# Designing a minibinder against ribonuclease VapC

The target is VapC, a ribonuclease from Bacillales. Its site is mostly helical, mixing nonpolar side chains with charged and polar ones. All structures and binding effects described here are computed, not measured.

Target sequence: MSRGYLLDTNIAIAILTNESNVIDFIQQASRDKMPIYFSAITVSEVFAGLKHEEQLLAEKLFTSKRCIDVTSEIAKLAGTLRRNFKRKGRKLKTPDALIIETASVHELTLVSRDSDMKSVEQELDIPRLNIDAN

Starting binder, 65 residues in three helices: SEAKRFLSVFDEDFTDEDIEELERVVDKIRDRIENGDGDDEKDRRYLRLLELFVRLARERRRRRQ

The two are predicted to dock like this:
Amino acid sequence: MSRGYLLDTNIAIAILTNESNVIDFIQQASRDKMPIYFSAITVSEVFAGLKHEEQLLAEKLFTSKRCIDVTSEIAKLAGTLRRNFKRKGRKLKTPDALIIETASVHELTLVSRDSDMKSVEQELDIPRLNIDAN
Amino acid sequence: SEAKRFLSVFDEDFTDEDIEELERVVDKIRDRIENGDGDDEKDRRYLRLLELFVRLARERRRRRQ
Repeated sequence: MSRGYLLDTNIAIAILTNESNVIDFIQQASRDKMPIYFSAITVSEVFAGLKHEEQLLAEKLFTSKRCIDVTSEIAKLAGTLRRNFKRKGRKLKTPDALIIETASVHELTLVSRDSDMKSVEQELDIPRLNIDAN
Repeated sequence: SEAKRFLSVFDEDFTDEDIEELERVVDKIRDRIENGDGDDEKDRRYLRLLELFVRLARERRRRRQ
């Protein structure tokens, strides 16, 4: 079964903005003893948009225990995934491909929102949970 | 408590310097809300989160003493 949750970038932002449905999700994951992880790509994307006042809590959120590095294995798989999508006439952005393959390699359930990855969702062969779907 | 479950997604080891920084940020956001600057709803949400952390950090510091 899944070894935990990989939260995509919009979920990490929702944590830092204290949004109610992400609060509920985190509380339930804690009750279920499901660990929470982030890709290093998500860390980069969040830090790129931080306000100064958000710096400390973002640092506390992205501890080394929760952040998964992009390895050459993940990078190769992500590039292959993007090429396969391109052959089908579909666009998949590099950050998204890296996050997807991080979840695949680490056997995690990818947690996203309705607005995230919707166009490619049916073609993913990893477990996925849409936080906005109830 | 359920608030503590949510806060556990963050590293909860706050130094005294971290607590002082949290308190400075709390004061800045309170002033911004009072002055009607910026986005009140986003500021109020973030303020609630910060206040929970200040309370937790002070509680943990007290226990170490």

Each candidate is made from the incumbent, the best design so far, and compared with it. Changes carry forward only when a candidate becomes the incumbent. Residues belong to the binder unless marked as the target's.

## Helices 2 and 3

R45 hydrogen-bonds to target T17 and N18, while L49 rests against target N18 and L57. How does R45Y/L49F affect the favourability of binding?

Prediction: It goes down. The binder shifts, and both new rings contact only target N18. Losing the other contacts may explain the decline.

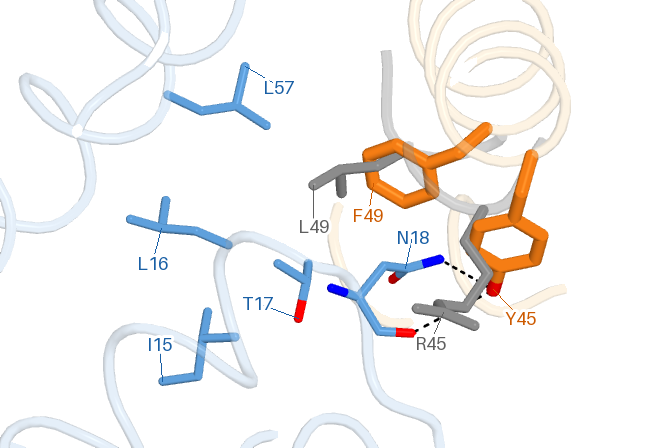
R45Y/L49F near target T17, N18 and L57, with old side chains gray, new ones orange and target residues blue. Each close-up shows one of several predicted models, with close polar atoms joined by dashes; the discussion ignores those that don't recur across predictions.

D18 touches target L56 and forms a salt bridge with target K60; Y46 contacts target E53, E54 and L57. What is the net effect of D18E/Y46F?

Prediction: A gain in binding, making this the incumbent. In a shifted pose, E18 keeps both contacts and also packs against target K60, while F46 has no stable partner. Glutamate's extra reach may help, though neither change is tested alone.

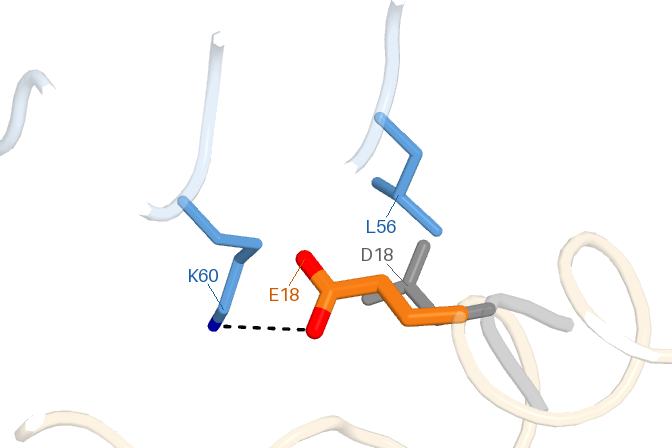
D18E beside target L56 and K60.

## The first loop and its neighbouring helices

F10 lies against target L57, K60 and L61, and E18 pairs with target K60. How does F10M/E18K fare?

Prediction: Far worse. No reliable pose emerges. Removing an aromatic ring and placing a positive charge near target K60 could both contribute.

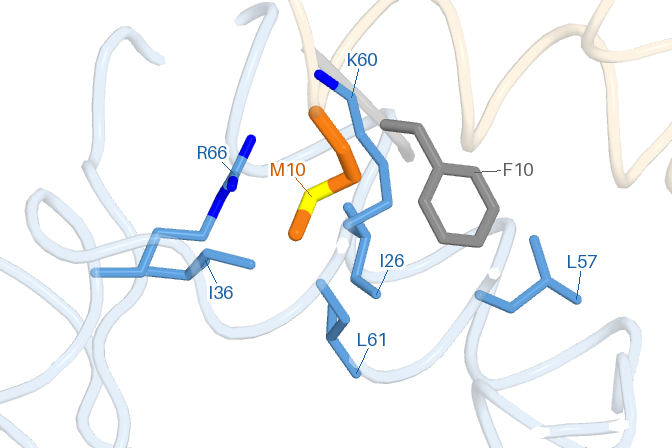
F10M among target I26, L57, K60 and L61.

R5 contacts target S20, I23 and Q27 and pairs with target D24; F10 meets target L57, K60 and L61. Does R5W/F10Y bind more strongly?

Prediction: No, much more weakly. The binder moves, with W5 against target I23, I26 and Q27, and Y10 additionally reaching target I15. Tryptophan cannot replace the salt bridge, and tyrosine's hydroxyl may suit nonpolar surroundings poorly.

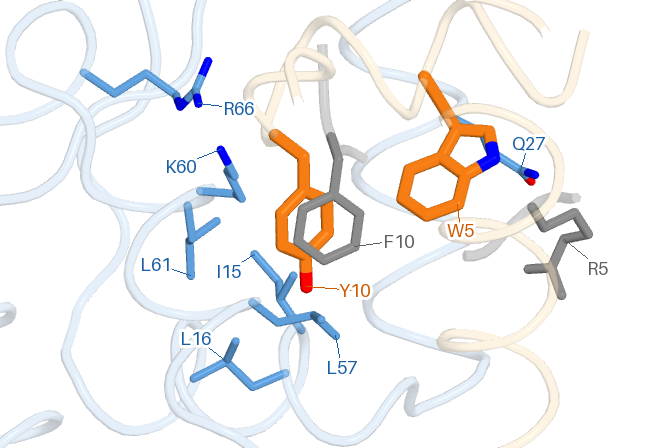
R5W/F10Y with target I15, Q27, L57, K60 and L61.

Neither K4 in helix 1 nor D31 in helix 2 consistently touches the target. Would dropping K4E/D31E mean missing a better binder?

Prediction: No, it binds about the same. Neither new residue makes contact. The pose shifts and helix 1 exchanges partners, perhaps in an even trade.

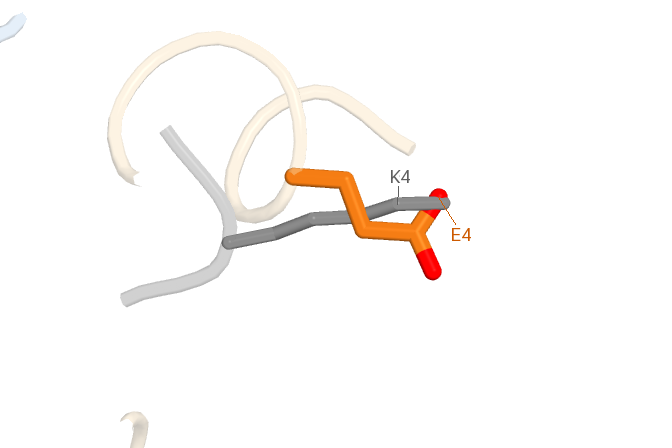
K4E, with the old binder overlaid on the new pose and no target residue close enough to draw.

## Along the three helices

L22 in helix 2 touches target L56, while L50 in helix 3 has no regular partner. What does L22T/L50A do to affinity?

Prediction: Reduces it sharply. The pose changes, T22 only grazes target L56, and A50 makes no contact. Shrinking both leucines may weaken packing at the interface and within the binder.

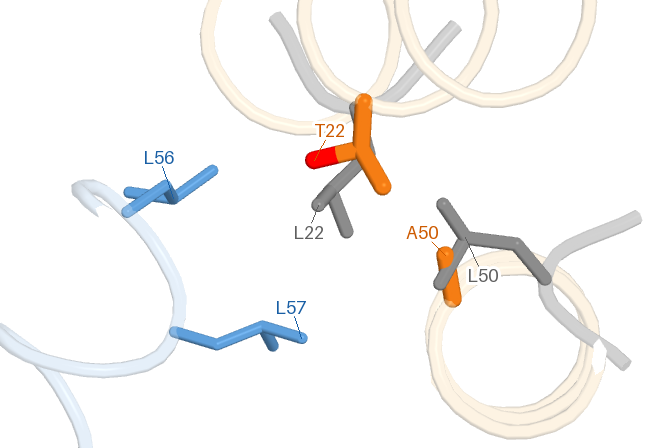
L22T/L50A near target L56 and L57.

R5 forms a salt bridge with target D24, and L50 lacks a stable contact. How does R5E/L50F affect the favourability of binding?

Prediction: It drops steeply. E5 pairs with target R31, and F50 reaches target L57. These contacts may not repay the loss of arginine's salt bridge and hydrogen bonds.

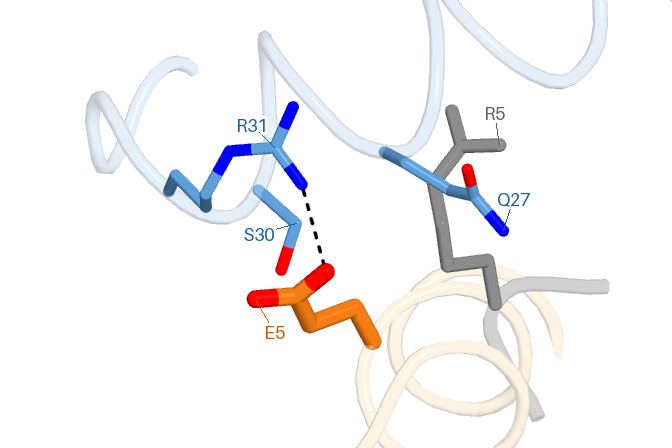
R5E near target Q27, S30 and R31, with the old binder overlaid on the new pose.

R55 and A57, both in helix 3, make no lasting contact with the target. What is the net effect of R55Q/A57L?

Prediction: A gain in binding, and this becomes the incumbent. Neither new residue touches the target, but V9 gains target I15, and D11 gains target T63 and R66. The benefit seems indirect, perhaps arising from the binder's internal packing.

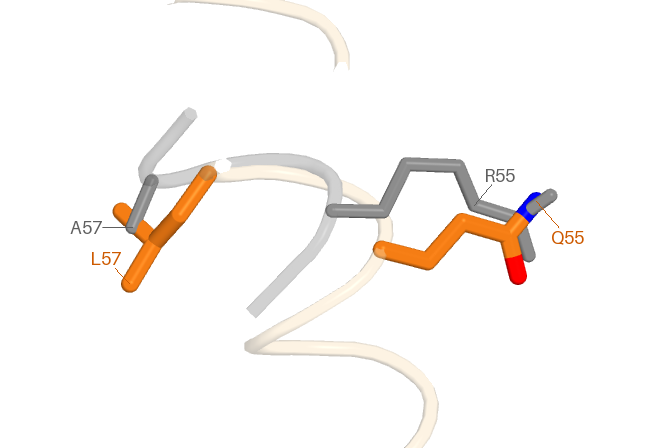
R55Q/A57L, with no target residue close enough to draw.

E2 hydrogen-bonds to target N18, and E18 contacts target L56 and K60. How does E2D/E18A fare?

Prediction: Far worse. D2 only brushes target N18, and A18 retains just target L56. The lost hydrogen bond and salt bridge are plausible causes.

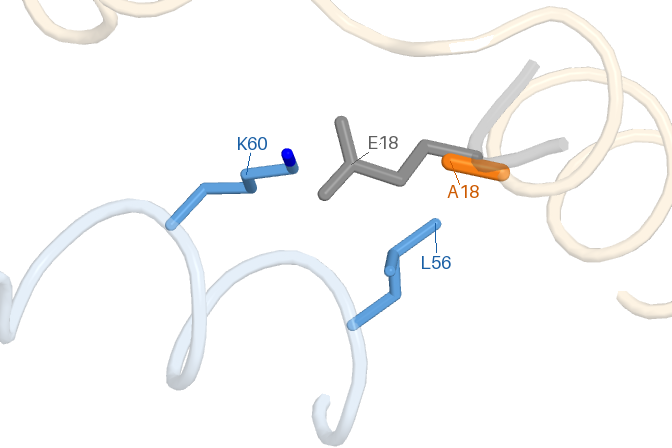
E18A beside target L56 and K60.

L7 in helix 1 and D40 in the second loop have no consistent target partners. Does L7K/D40L bind more strongly?

Prediction: No, much more weakly. Neither replacement contacts the target. D11 and E12 lose contacts with target T63, but that hardly explains so large a decline.

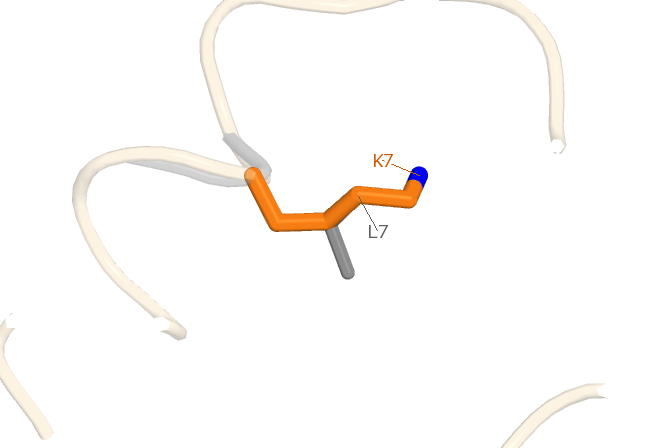
L7K, with no target residue close enough to draw.

## Around target K51 to K60

E18 pairs with target K60, while F46 now rests against target E53 and L57. Would skipping E18M/F46H mean missing a better binder?

Prediction: No, binding declines. M18 preserves packing against target L56 and K60 without the salt bridge, and H46 scarcely reaches target E53. Either loss could matter.

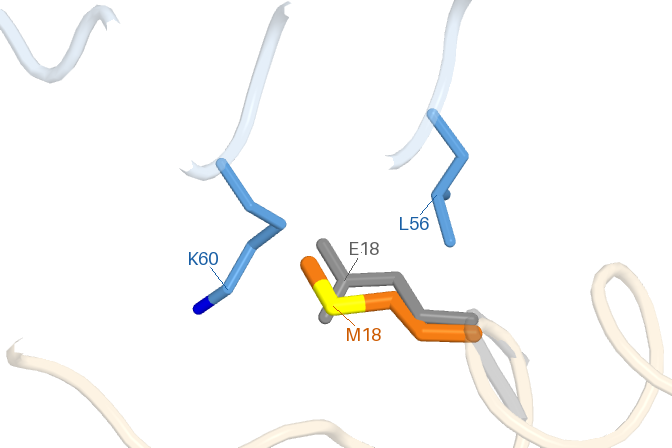
E18M beside target L56 and K60.

V26 in helix 2 has no stable contact, and D43 in helix 3 sits near the like-charged target E53. What does V26I/D43N do to affinity?

Prediction: Leaves it about the same. Neither new residue engages the target, so the repulsion removed was probably minor.

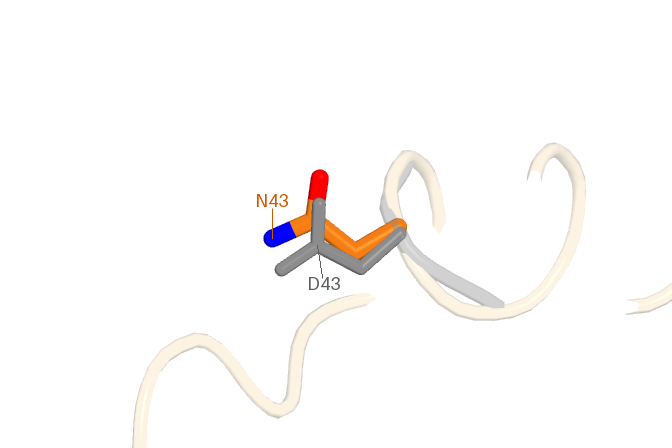
D43N, with no target residue close enough to draw.

D13 makes a backbone hydrogen bond with target K60, and K42 lies near the similarly positive target K51. How does D13E/K42E affect the favourability of binding?

Prediction: It is essentially unaffected. E13 keeps the backbone bond, and E42 forms a salt bridge with target K51. Competition from water may limit that pair's value.

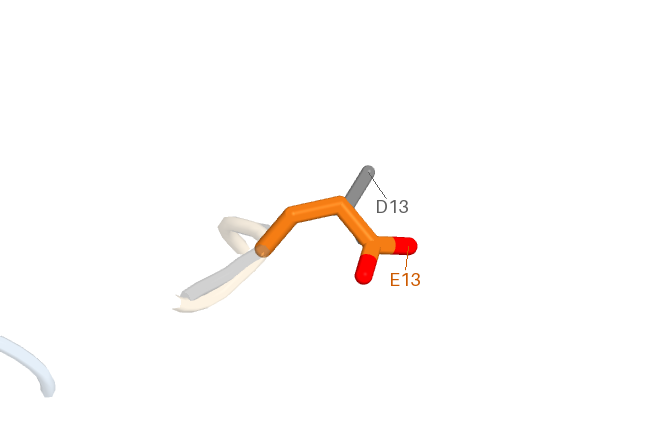
D13E, with no target residue close enough to draw.

## The first loop and helix 2

D11 hydrogen-bonds to target T63, touches target K65 and pairs with target R66; E12 also touches target T63. What is the net effect of D11N/E12R?

Prediction: A large loss in binding. N11 contacts target K60 and T63, while R12 disengages. The salt bridge disappears, and a more positive loop probably suits this basic patch poorly.

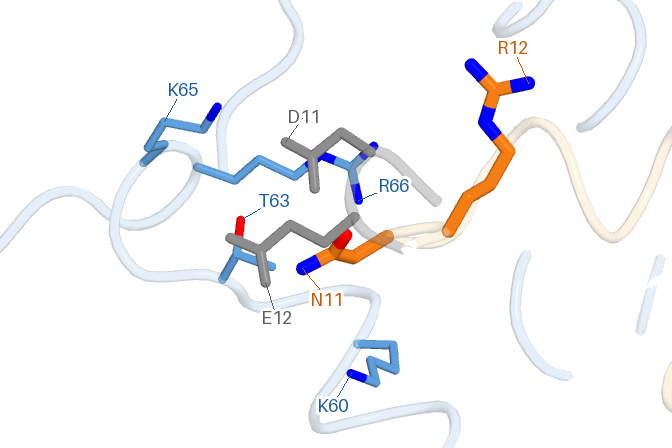
D11N/E12R near target K60, T63, K65 and R66.

E21 leans on target L56, and L22 on target L56 and L57. How does E21S/L22F fare?

Prediction: Far worse. S21 loses contact, while F22 retains both partners. D11 also loses contacts, suggesting that altered packing here may unsettle the loop.

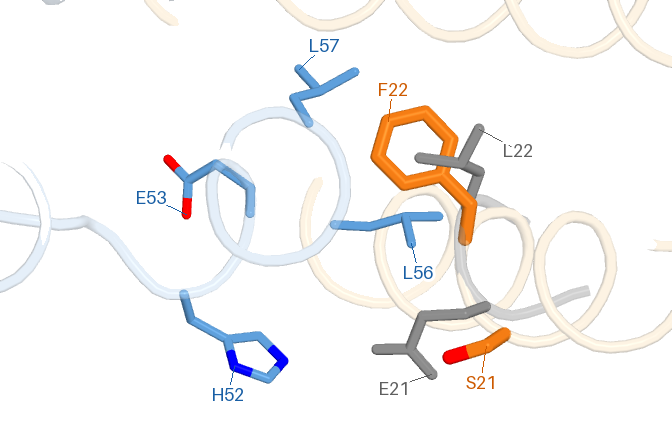
E21S/L22F near target H52, E53, L56 and L57.

D11 and E18 form salt bridges with target R66 and K60, respectively. Does D11E/E18L bind more strongly?

Prediction: No, much more weakly. The binder shifts, E11 finds no stable partner, and L18 merely rests against target K60. Losing both bridges is a likely cause, even though position 11 keeps its charge.

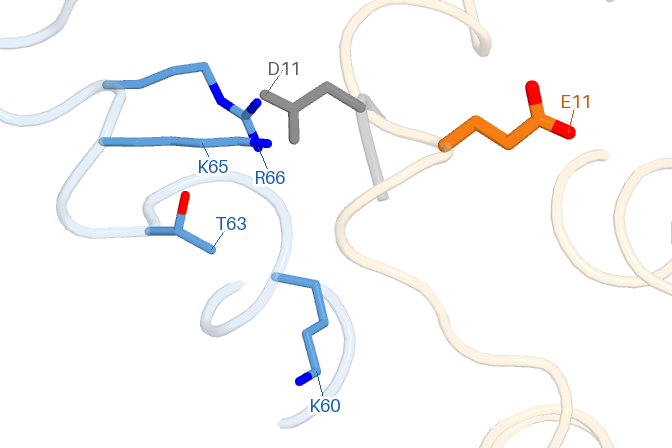
D11E near target K60, T63, K65 and R66.

D13 has its backbone bond to target K60, and L22 meets target L56 and L57. Would omitting D13Q/L22V mean missing a better binder?

Prediction: No, binding declines sharply. Q13 preserves the bond, but V22 hardly reaches target L56. Like threonine, valine may be too short here.

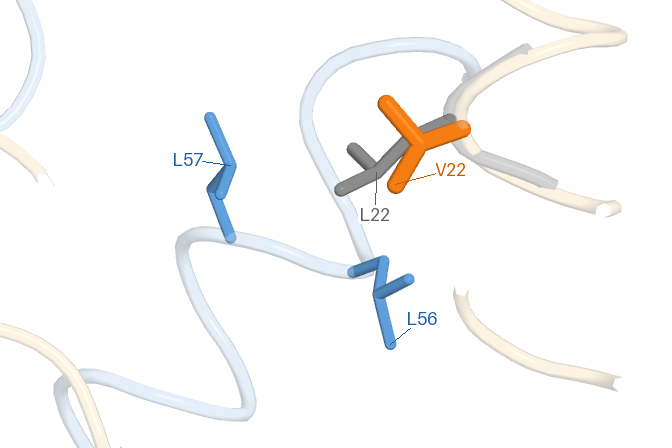
L22V beside target L56 and L57.

## Helices 3 and 1

F46 lies against target E53 and L57, and L50 just brushes target L57. What does F46H/L50K do to affinity?

Prediction: Reduces it greatly. Neither replacement holds a target contact. Polar side chains may disrupt this nonpolar face of helix 3.

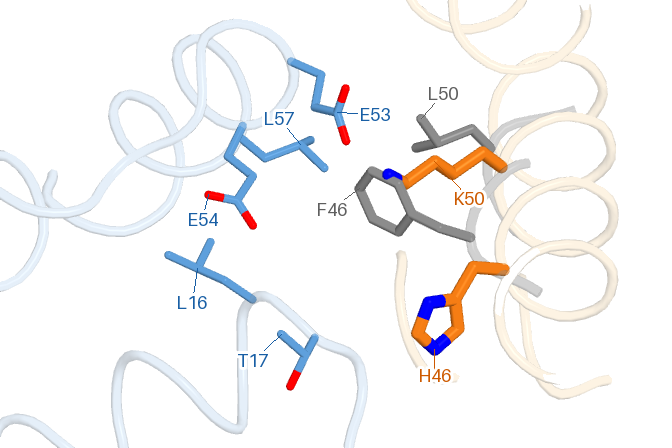
F46H/L50K near target E53, E54 and L57.

E2 bonds to target N18; V9 nestles against target I15, I23 and I26 and makes a backbone hydrogen bond with target R66. How does E2K/V9T affect the favourability of binding?

Prediction: It falls steeply. K2 only grazes target S20, and T9 scarcely meets target I26 and R66. Threonine resembles valine in shape, but its hydroxyl probably fits poorly among isoleucines; the lost E2 bond may also count.

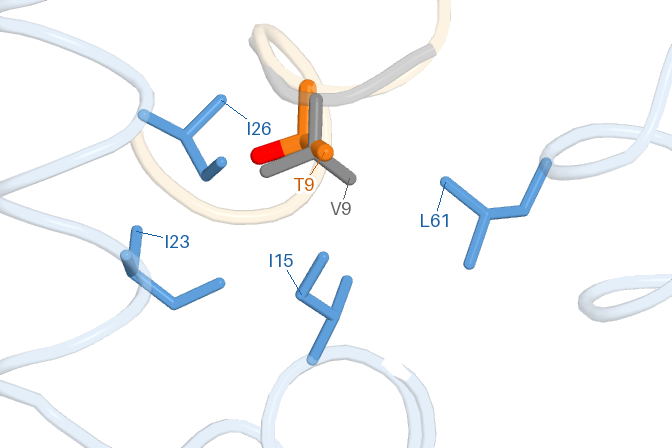
V9T among target I15, I23, I26 and L61.

## What this target wants

The best design carries D18E/Y46F/R55Q/A57L. It is predicted to bind better than the start, with a confidently modelled interface.

Final sequence: SEAKRFLSVFDEDFTDEEIEELERVVDKIRDRIENGDGDDEKDRRFLRLLELFVQLLRERRRRRQ

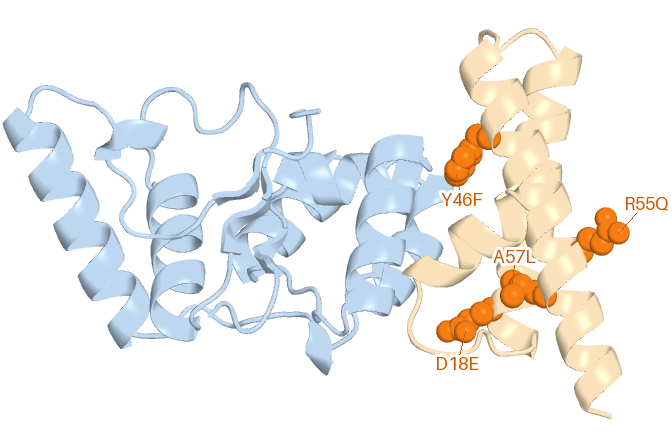
The final complex, with the target pale blue, the binder pale orange and side chains that differ from the start as orange spheres.

Because changes come in pairs, preferences at single positions remain inferences. The predictions favour a nonpolar centre: valine at 9 against target I15, I23 and I26, phenylalanine at 10 against target L57 and L61, and leucine at 22 against target L56 and L57, supported by F46 and L50.

Around that centre, they favour charged side chains of suitable reach: glutamate at 2 for target N18, arginine at 5 for target D24, aspartate at 11 for target R66, and glutamate at 18 for target K60.

They disfavour adding polarity to the centre, resizing L22 or giving up those salt bridges. Relieving like charges near target K51 and E53 brings no clear predicted gain. Positions outside the contact surface still deserve care, since changes there can raise predicted binding or sharply lower it.